# Reshaping a nanobody against a DUF5872 protein

A tyrosine stands out in a helical site that otherwise mixes aliphatic side chains, many arginines and a few acids. It belongs to the target, a DUF5872 domain-containing protein from a viral metagenome, shown here as what may be a single domain. The binder is a 113-residue nanobody.

Target sequence: MATRKQILRTYKSWRRNNPTTHQRTLQLKRCGKKCFLGSKKSFPICNAGSCKRSKGGIMSAYIRAREMTRRARDRTIEKHRAPYYYVIAKKAKTLLKRLFSSSRKTRKSRT

Starting nanobody: QVQLQESGGGLVQAGGSLRLSCAASGNFFDILYIGWYRQAPGKEREFVAAINIFGNTYYADSVKGRFTISRDNAKNTVYLQMNSLKPEDTAVYYCASIIADYWGQGTQVTVSS

Numbering runs sequentially along each chain rather than by an antibody scheme. Every structure and binding outcome here is a computer prediction, and none is measured.

At the start, the binder's CDR1 reaches target Arg4, Ile7, Ile63 and Glu67, and CDR2 meets Glu67 and that tyrosine, Tyr11. CDR3 lies against target Tyr62, Ile63, Arg66 and Arg70, while the binder's framework Tyr37 hydrogen-bonds to target Asp74. Each step makes swaps in the template, the best binder so far.

## Step 1: Phe29→Leu + Ala100→Thr

As a variant of the template, Phe29→Leu + Ala100→Thr is predicted to be an equally effective binder. In CDR1, Phe29 rests on target Ile7, whereas leucine only grazes target Leu96. In CDR3, threonine gives up alanine's faint touch on target Arg66. The binder's Phe47 gains target Asp74 while its Tyr33 loses a hydrogen bond to target Glu67, changes that may offset each other. Neither swap is kept.

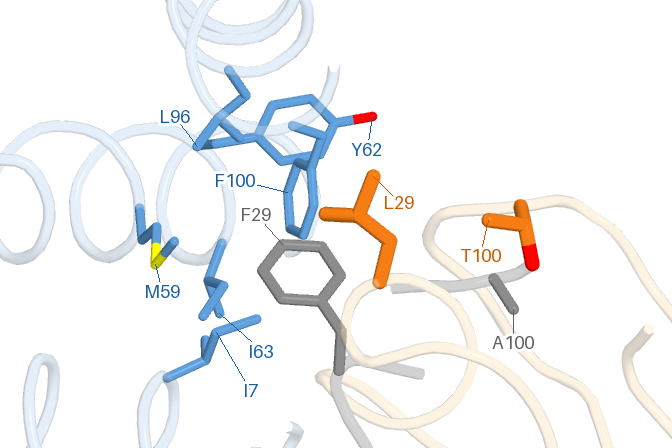
Phe29→Leu + Ala100→Thr near target Ile7 and Leu96, with old side chains gray, new ones orange and target residues blue. These views use one predicted model apiece and draw its polar contacts as dashes; some don't hold up in repeat predictions, and the text doesn't count them.

## Step 2: Tyr33→Arg + Ile53→Val

With Tyr33→Arg + Ile53→Val, the binder is expected to bind about as tightly. Arg33 trades tyrosine's hydrogen bond to target Glu67 for a salt bridge, but loses target Ile63 and approaches the positive target Arg71. In CDR2, Val53 settles against target Leu8 and Tyr11, where isoleucine only brushes Leu8. Repulsion may cancel these gains, and the template stands.

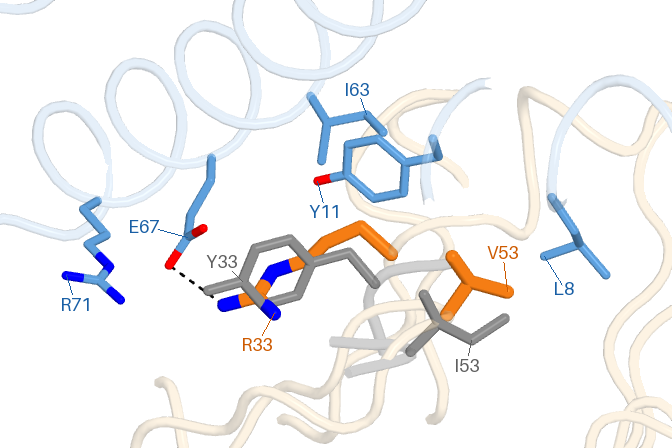
Tyr33→Arg + Ile53→Val with target Leu8, Tyr11, Glu67 and Arg71.

## Step 3: Leu32→Phe + Phe54→Leu + Ile99→Val

According to the prediction, Leu32→Phe + Phe54→Leu + Ile99→Val makes the binder far better at holding the target. Leu32 hardly reaches target Ile7 and Ile63, but the larger Phe32 sits against Tyr11 and Ile63. Position 54 leaves target Tyr11 for Lys12 and Arg15. Val99 releases target Ile63 while keeping Tyr62 and a backbone hydrogen bond to Arg66.

The binder's Phe28, Phe29 and Ile31 also gain target Met59, Ile63 and Arg4, respectively. Smaller side chains at 54 and 99 plausibly let the CDR1 rings bury more nonpolar surface, though no swap can be credited alone. All three enter the template.

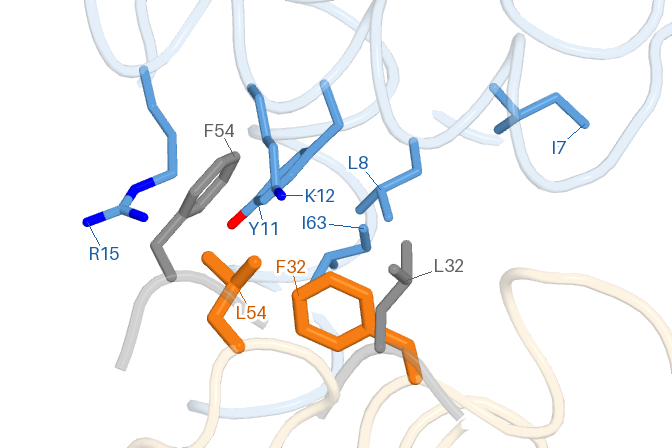
Phe54→Leu + Leu32→Phe with target Tyr11, Lys12, Arg15 and Ile63.

## Step 4: Ile31→Val + Tyr58→Lys

When Ile31→Val + Tyr58→Lys is introduced into the template, predicted binding improves. The shorter Val31 retains only a trace of isoleucine's contact with target Arg4. In CDR2, Tyr58 skims target Glu67 and Arg71, whereas lysine forms a salt bridge with Glu67. That attraction may outweigh the nearby positive charge of Arg71, but the swaps are not tested apart. Both are carried forward.

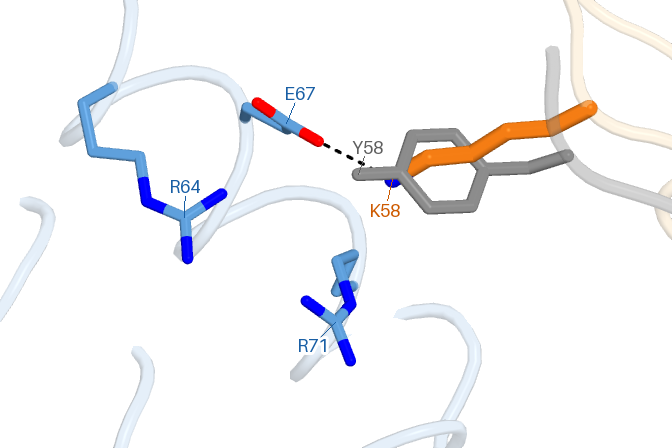
Tyr58→Lys with target Arg64, Glu67 and Arg71.

## Step 5: Tyr33→Phe + Ile53→Asn

The Tyr33→Phe + Ile53→Asn variant is modelled as a much weaker binder than the template. Phe33 still lies against target Glu67, and Asn53, like isoleucine, just brushes target Leu8. However, the pose shifts and the binder's Phe28 loses target Tyr11. The local contacts do not explain why. Both swaps are dropped.

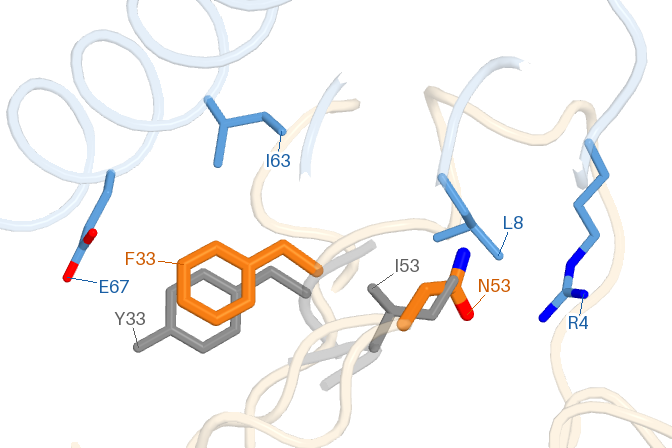
Tyr33→Phe + Ile53→Asn with target Leu8 and Glu67.

## Step 6: Gly26→Ala + Leu54→Ile + Lys58→Arg

With Gly26→Ala + Leu54→Ile + Lys58→Arg, the binder is expected to bind far less tightly. Ala26 lacks glycine's backbone hydrogen bond to target Arg4. Ile54 adds target Tyr11 to Lys12, while Arg58 abandons the Glu67 salt bridge and lies against the target's similarly charged Arg71. The binder's Phe28 loses target Tyr11 and Met59, and its Phe29 trades target Tyr62 for Ile7. Even conservative swaps seem able to unseat CDR1, and these are not kept.

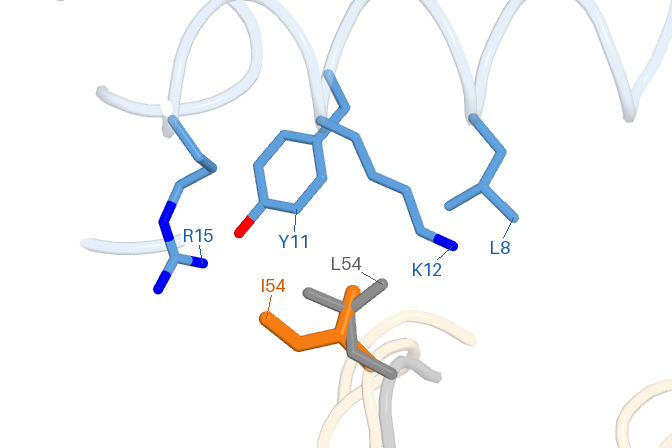
Leu54→Ile with target Leu8, Tyr11, Lys12 and Arg15.

## Step 7: Phe29→Trp + Tyr33→Phe

According to the prediction, Phe29→Trp + Tyr33→Phe makes the binder much worse at holding the target. No reliable binding arrangement emerges, so new contacts cannot be read. The template's Phe29 nestles among target Met59, Tyr62, Ile63 and Leu96, where tryptophan may fit poorly. Phe33, the replacement for the tyrosine beside target Glu67, also features in the step 5 loss and could contribute. The template stays.

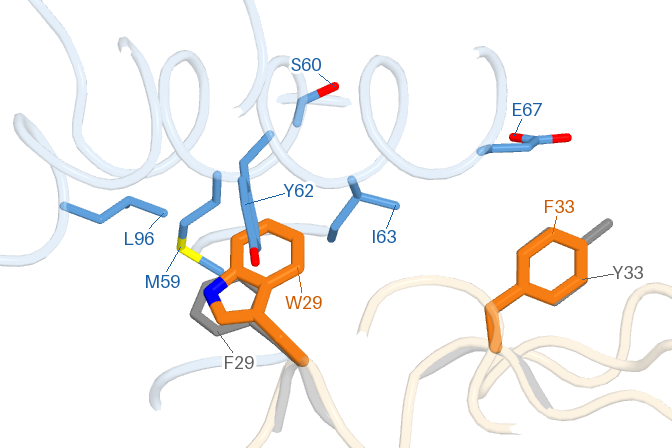
Phe29→Trp + Tyr33→Phe laid onto the template's pose, with target Met59, Tyr62, Ile63, Glu67 and Leu96.

## Step 8: Phe29→Thr + Ala100→Arg + Asp101→Tyr

When Phe29→Thr + Ala100→Arg + Asp101→Tyr is introduced, predicted binding weakens sharply, and the variant's placement is uncertain. Threonine offers much less nonpolar surface than Phe29. In CDR3, arginine puts positive charge where alanine grazes target Arg66, and tyrosine cannot reproduce Asp101's salt bridges to target Arg70 and Arg73. Any of these could hurt, and none is kept.

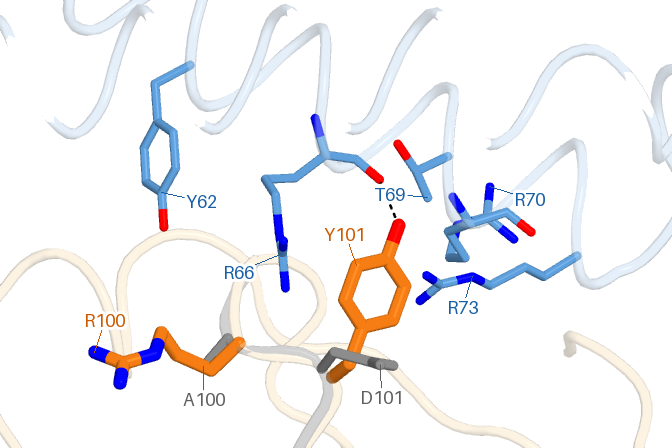
Asp101→Tyr + Ala100→Arg with target Arg66, Arg70 and Arg73.

## Step 9: Phe28→Asp + Phe32→Met

As a variant of the template, Phe28→Asp + Phe32→Met is predicted to be a far weaker binder. Phe28 covers target Ile7, Leu8, Tyr11 and Met59, while aspartate turns to Arg4 for a salt bridge and a hydrogen bond to its backbone. Met32 keeps target Ile63 but exchanges Tyr11 for Ile7 and Met59. The binder's Gly26 and Tyr37 also lose their hydrogen bonds. The new charge pair apparently cannot repay these losses, so the template holds.

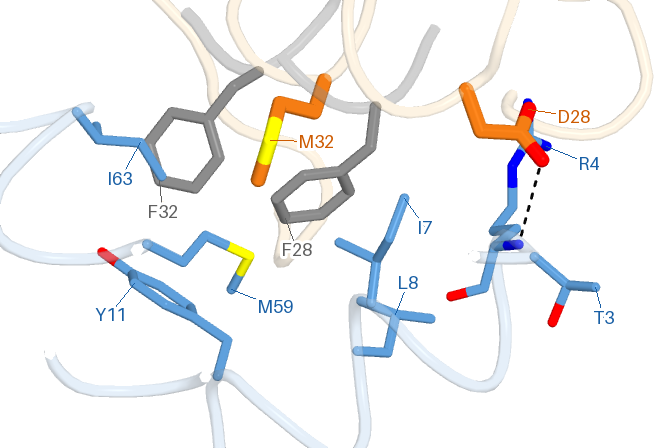
Phe28→Asp + Phe32→Met with target Arg4, Ile7, Tyr11, Met59 and Ile63.

## Step 10: Phe28→Arg + Leu54→Phe

With Phe28→Arg + Leu54→Phe, the binder is expected to bind much less tightly, and the model cannot place it with confidence. Arginine would bring charge into Phe28's nonpolar patch, near target Arg4. Phe54 restores the starting ring where leucine meets target Lys12, perhaps competing with the binder's Phe32 for target Tyr11. The pair is set aside.

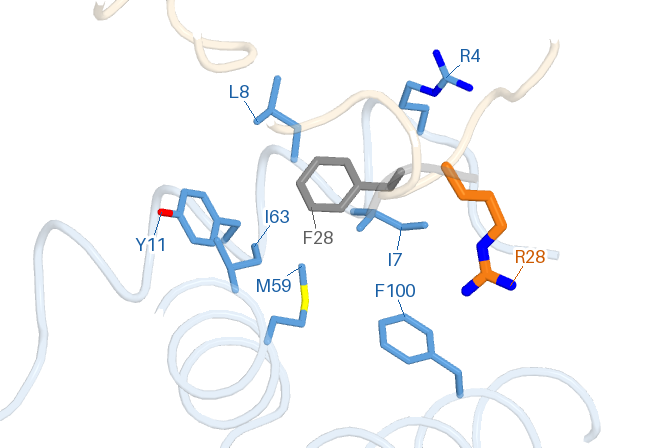
Phe28→Arg laid onto the template's pose, with target Arg4, Ile7, Leu8, Tyr11 and Met59.

## Step 11: Phe29→Glu + Ile98→Tyr

The prediction has Phe29→Glu + Ile98→Tyr making the binder far worse at holding the target, with no dependable pose. Although the target is rich in positive charge, Phe29's partners are uncharged, and burying glutamate among them is probably costly. Tyrosine also adds bulk where CDR3's Ile98 leans on target Arg70. The template is unchanged.

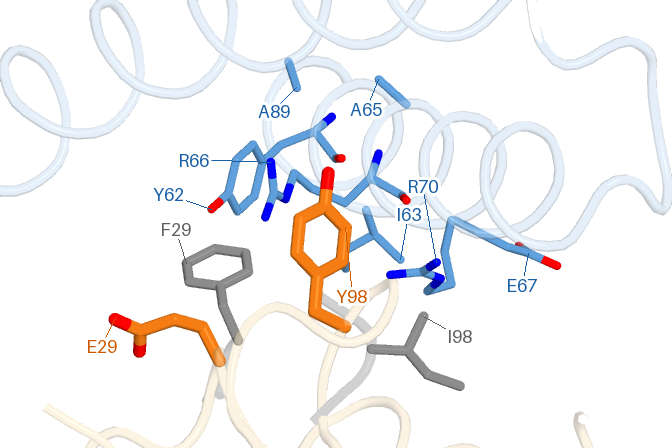
Phe29→Glu + Ile98→Tyr laid onto the template's pose, with target Tyr62, Ile63, Arg66 and Arg70.

## Step 12: Phe28→Tyr + Ala100→Ile

When Phe28→Tyr + Ala100→Ile is introduced into the template, computed binding is greatly weakened. Tyr28 keeps target Ile7, Leu8 and Met59 but swings from Tyr11 to Arg4. Ile100 touches target Arg66 as lightly as alanine does. The added hydroxyl may suit this nonpolar patch poorly, though such modest contact changes do not fully explain the loss. Neither swap survives.

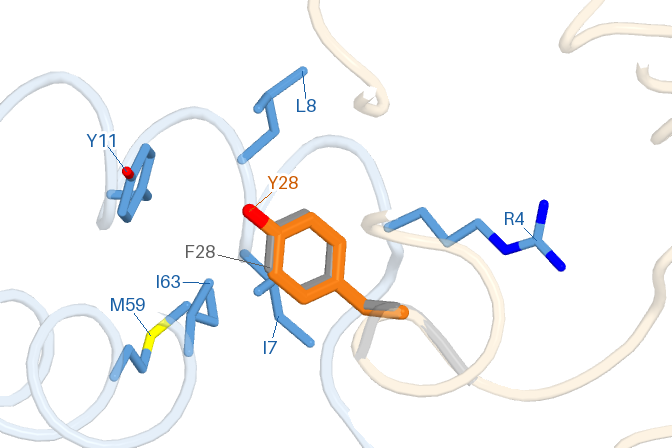
Phe28→Tyr with target Arg4, Ile7, Leu8, Tyr11 and Met59.

## Step 13: Phe29→Ile + Tyr33→His + Ala100→Leu

The Phe29→Ile + Tyr33→His + Ala100→Leu variant is predicted to be a much weaker binder, and its position on the target is unresolved. Isoleucine is nonpolar but may not span target Met59, Tyr62, Ile63 and Leu96 as Phe29 does. Histidine shrinks the ring beside target Glu67, and leucine adds bulk near target Arg66. Their effects cannot be separated, and all are dropped.

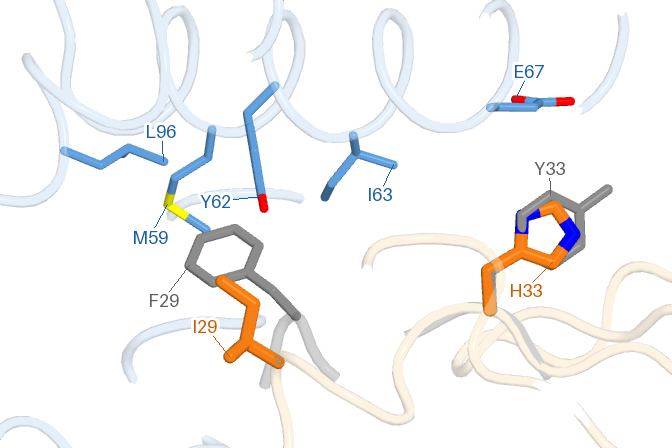
Phe29→Ile + Tyr33→His laid onto the template's pose, with target Met59, Tyr62, Ile63, Glu67 and Leu96.

## Step 14: Phe29→Leu + Val99→Leu

With Phe29→Leu + Val99→Leu, the binder is expected to bind far less tightly. Leu29 keeps target Tyr62 and Ile63 and reaches the target's Phe100, but loses Met59 and Leu96. Leu99 moves from target Tyr62 to Ile63, retaining the Arg66 hydrogen bond, and the binder's Phe28 loses target Tyr11. Leu29 is tolerated in step 1, so either the ring matters more in its present setting or Leu99 crowds the interface. The template remains.

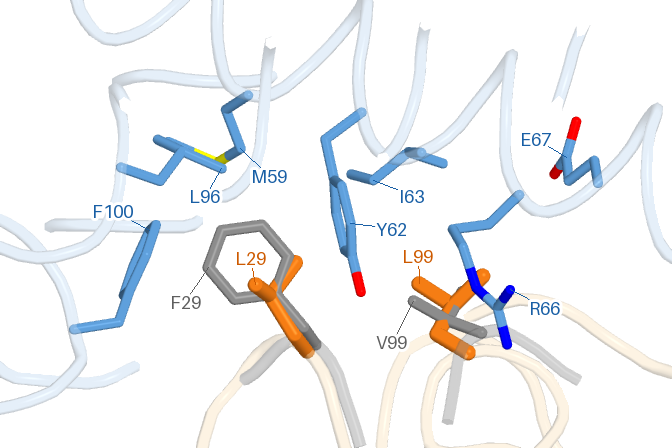
Phe29→Leu + Val99→Leu with target Met59, Tyr62, Ile63, Arg66, Leu96 and Phe100.

## Step 15: Phe28→Ile + Phe32→Lys + Ile53→Gln

According to the prediction, Phe28→Ile + Phe32→Lys + Ile53→Gln leaves the binder much worse at holding the target, without a trustworthy docked arrangement. Both rings that meet target Tyr11 disappear, and lysine would put a charge near target Ile63. Glutamine replaces an isoleucine that only skims target Leu8. Lost hydrophobic burial is a likely cause, and nothing carries forward.

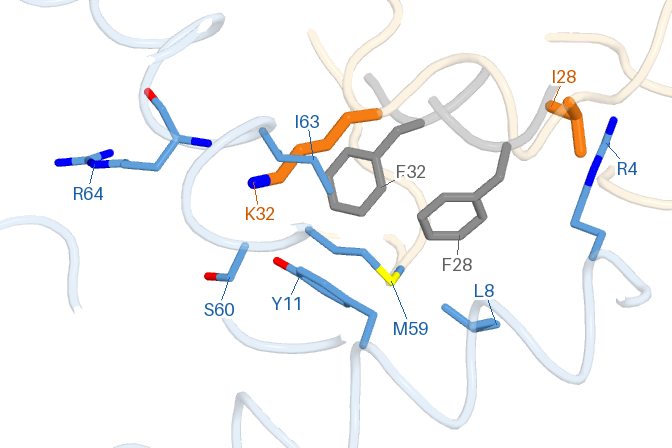
Phe28→Ile + Phe32→Lys laid onto the template's pose, with target Leu8, Tyr11, Met59 and Ile63.

## Step 16: Phe32→Trp + Val99→Ser

When Phe32→Trp + Val99→Ser is introduced, predicted binding drops steeply. Trp32 adds target Leu8 to Tyr11 and Ile63, but the binder's Phe28 loses target Tyr11 and Met59, and its Gly26 releases target Arg4. Ser99 keeps the backbone hydrogen bond to target Arg66 without valine's nonpolar contact with Tyr62 and Arg66. The larger ring may displace its neighbor while serine leaves a gap. The template stands.

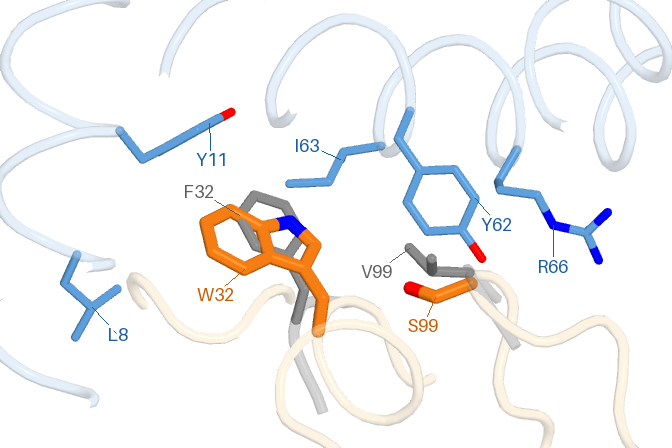
Phe32→Trp + Val99→Ser with target Leu8, Tyr11, Tyr62, Ile63 and Arg66.

## Step 17: Gly26→Val + Phe29→Asp + Val31→Gln

As a variant of the template, Gly26→Val + Phe29→Asp + Val31→Gln is modelled as a far weaker binder, and it adopts a different pose. Val26 and Gln31 make no lasting contact, where glycine and valine both reach target Arg4. Asp29 offers only a backbone hydrogen bond to target Tyr62, probably a poor substitute for a buried ring. These swaps are discarded.

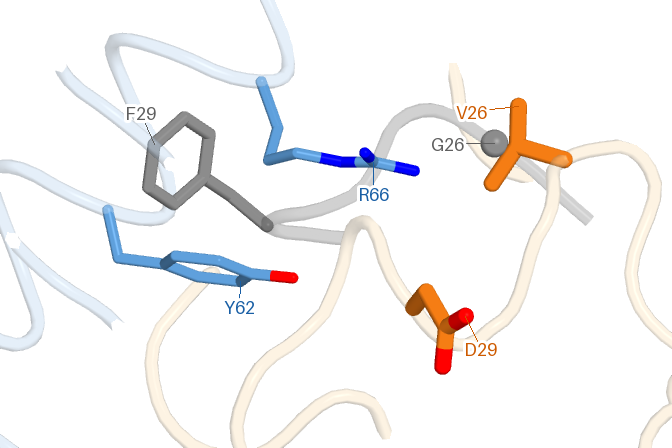
Phe29→Asp + Gly26→Val with target Tyr62 and Arg66, the old binder laid onto the new pose.

## Step 18: Phe28→Val + Ile53→Gly

With Phe28→Val + Ile53→Gly, the binder is expected to bind much less tightly. Val28 meets target Arg4 and Ile7, giving up Leu8, Tyr11 and Met59, while Gly53 remains marginal at target Leu8. The binder's Phe29 and Phe32 pick up contacts, but its Gly26 and Tyr37 let go of target Arg4 and Asp74. Valine seems too small to replace the ring, although glycine could also loosen CDR2. Neither is kept.

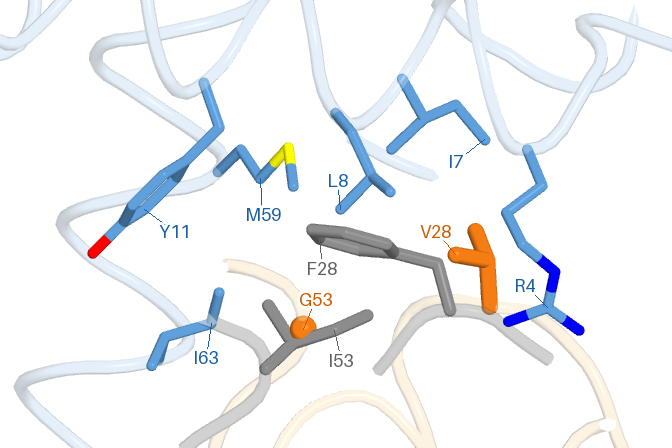
Phe28→Val + Ile53→Gly with target Arg4, Ile7, Leu8, Tyr11 and Met59.

## Step 19: Val31→Ala + Phe32→Met + Leu54→Val

According to the prediction, Val31→Ala + Phe32→Met + Leu54→Val makes the binder far worse at holding the target. Ala31 loses a faint touch on target Arg4. Met32 again leaves target Tyr11 for Ile7 and Met59, and Val54 takes up Tyr11. New backbone hydrogen bonds appear elsewhere, but the binder's Gly26 loses its own, and Phe28 loses target Leu8 and Tyr11. Disruption of the ring cluster probably outweighs the gains, and the template is retained.

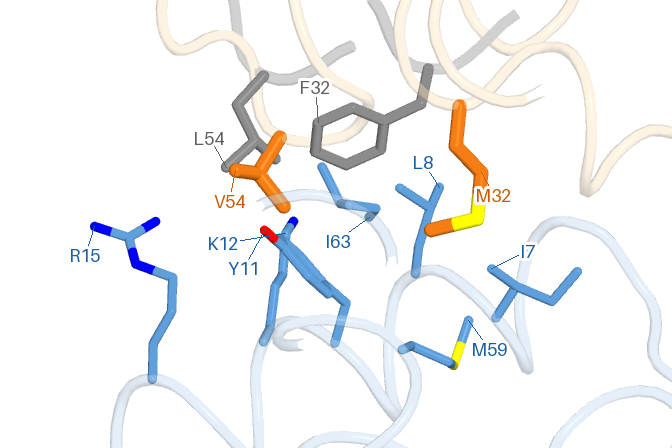
Phe32→Met + Leu54→Val with target Ile7, Tyr11, Lys12, Met59 and Ile63.

## The resulting design

The best design is the step 4 template, carrying Ile31→Val + Leu32→Phe + Phe54→Leu + Tyr58→Lys + Ile99→Val. It is predicted to bind far better than the starting nanobody, with a confidently modelled interface.

Final sequence: QVQLQESGGGLVQAGGSLRLSCAASGNFFDVFYIGWYRQAPGKEREFVAAINILGNTKYADSVKGRFTISRDNAKNTVYLQMNSLKPEDTAVYYCASIVADYWGQGTQVTVSS

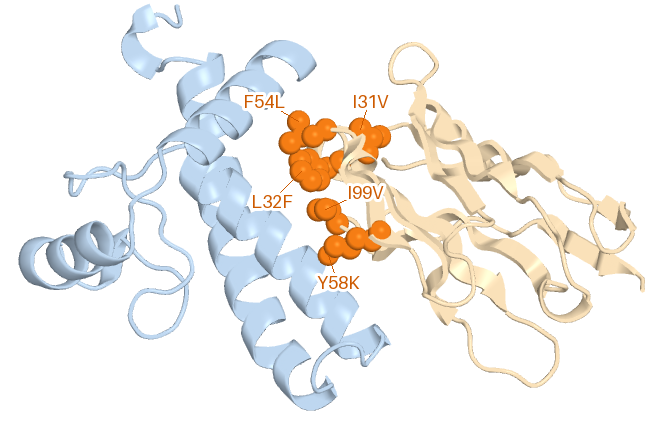
The whole final complex, with the target pale blue, the binder pale orange and side chains that differ from the start as orange spheres.

## What this target wants

The predictions favor three CDR1 phenylalanines on the target's nonpolar surface. Phe28 covers target Ile7, Leu8, Tyr11 and Met59, Phe29 meets Met59, Tyr62, Ile63 and Leu96, and Phe32 bridges Tyr11 and Ile63. Modest aliphatic side chains accompany them in the binder, with Leu54 at target Lys12, Ile98 at Arg70, and Val99 at Tyr62 and Arg66.

Around this core, the favored binder pairs Lys58 and Tyr33 with target Glu67, Asp101 with target Arg70 and Arg73, and Tyr37 with target Asp74. Its Gly26 backbone hydrogen-bonds to target Arg4.

Because swaps always come in groups, individual preferences remain inferences. Still, once the three rings are in place, the predictions disfavor every variant that replaces one, whether with a charged, smaller or larger side chain. They also argue against trading the Lys58 salt bridge for an arginine beside target Arg71, and against changes that pull the binder's Phe28 away from target Tyr11.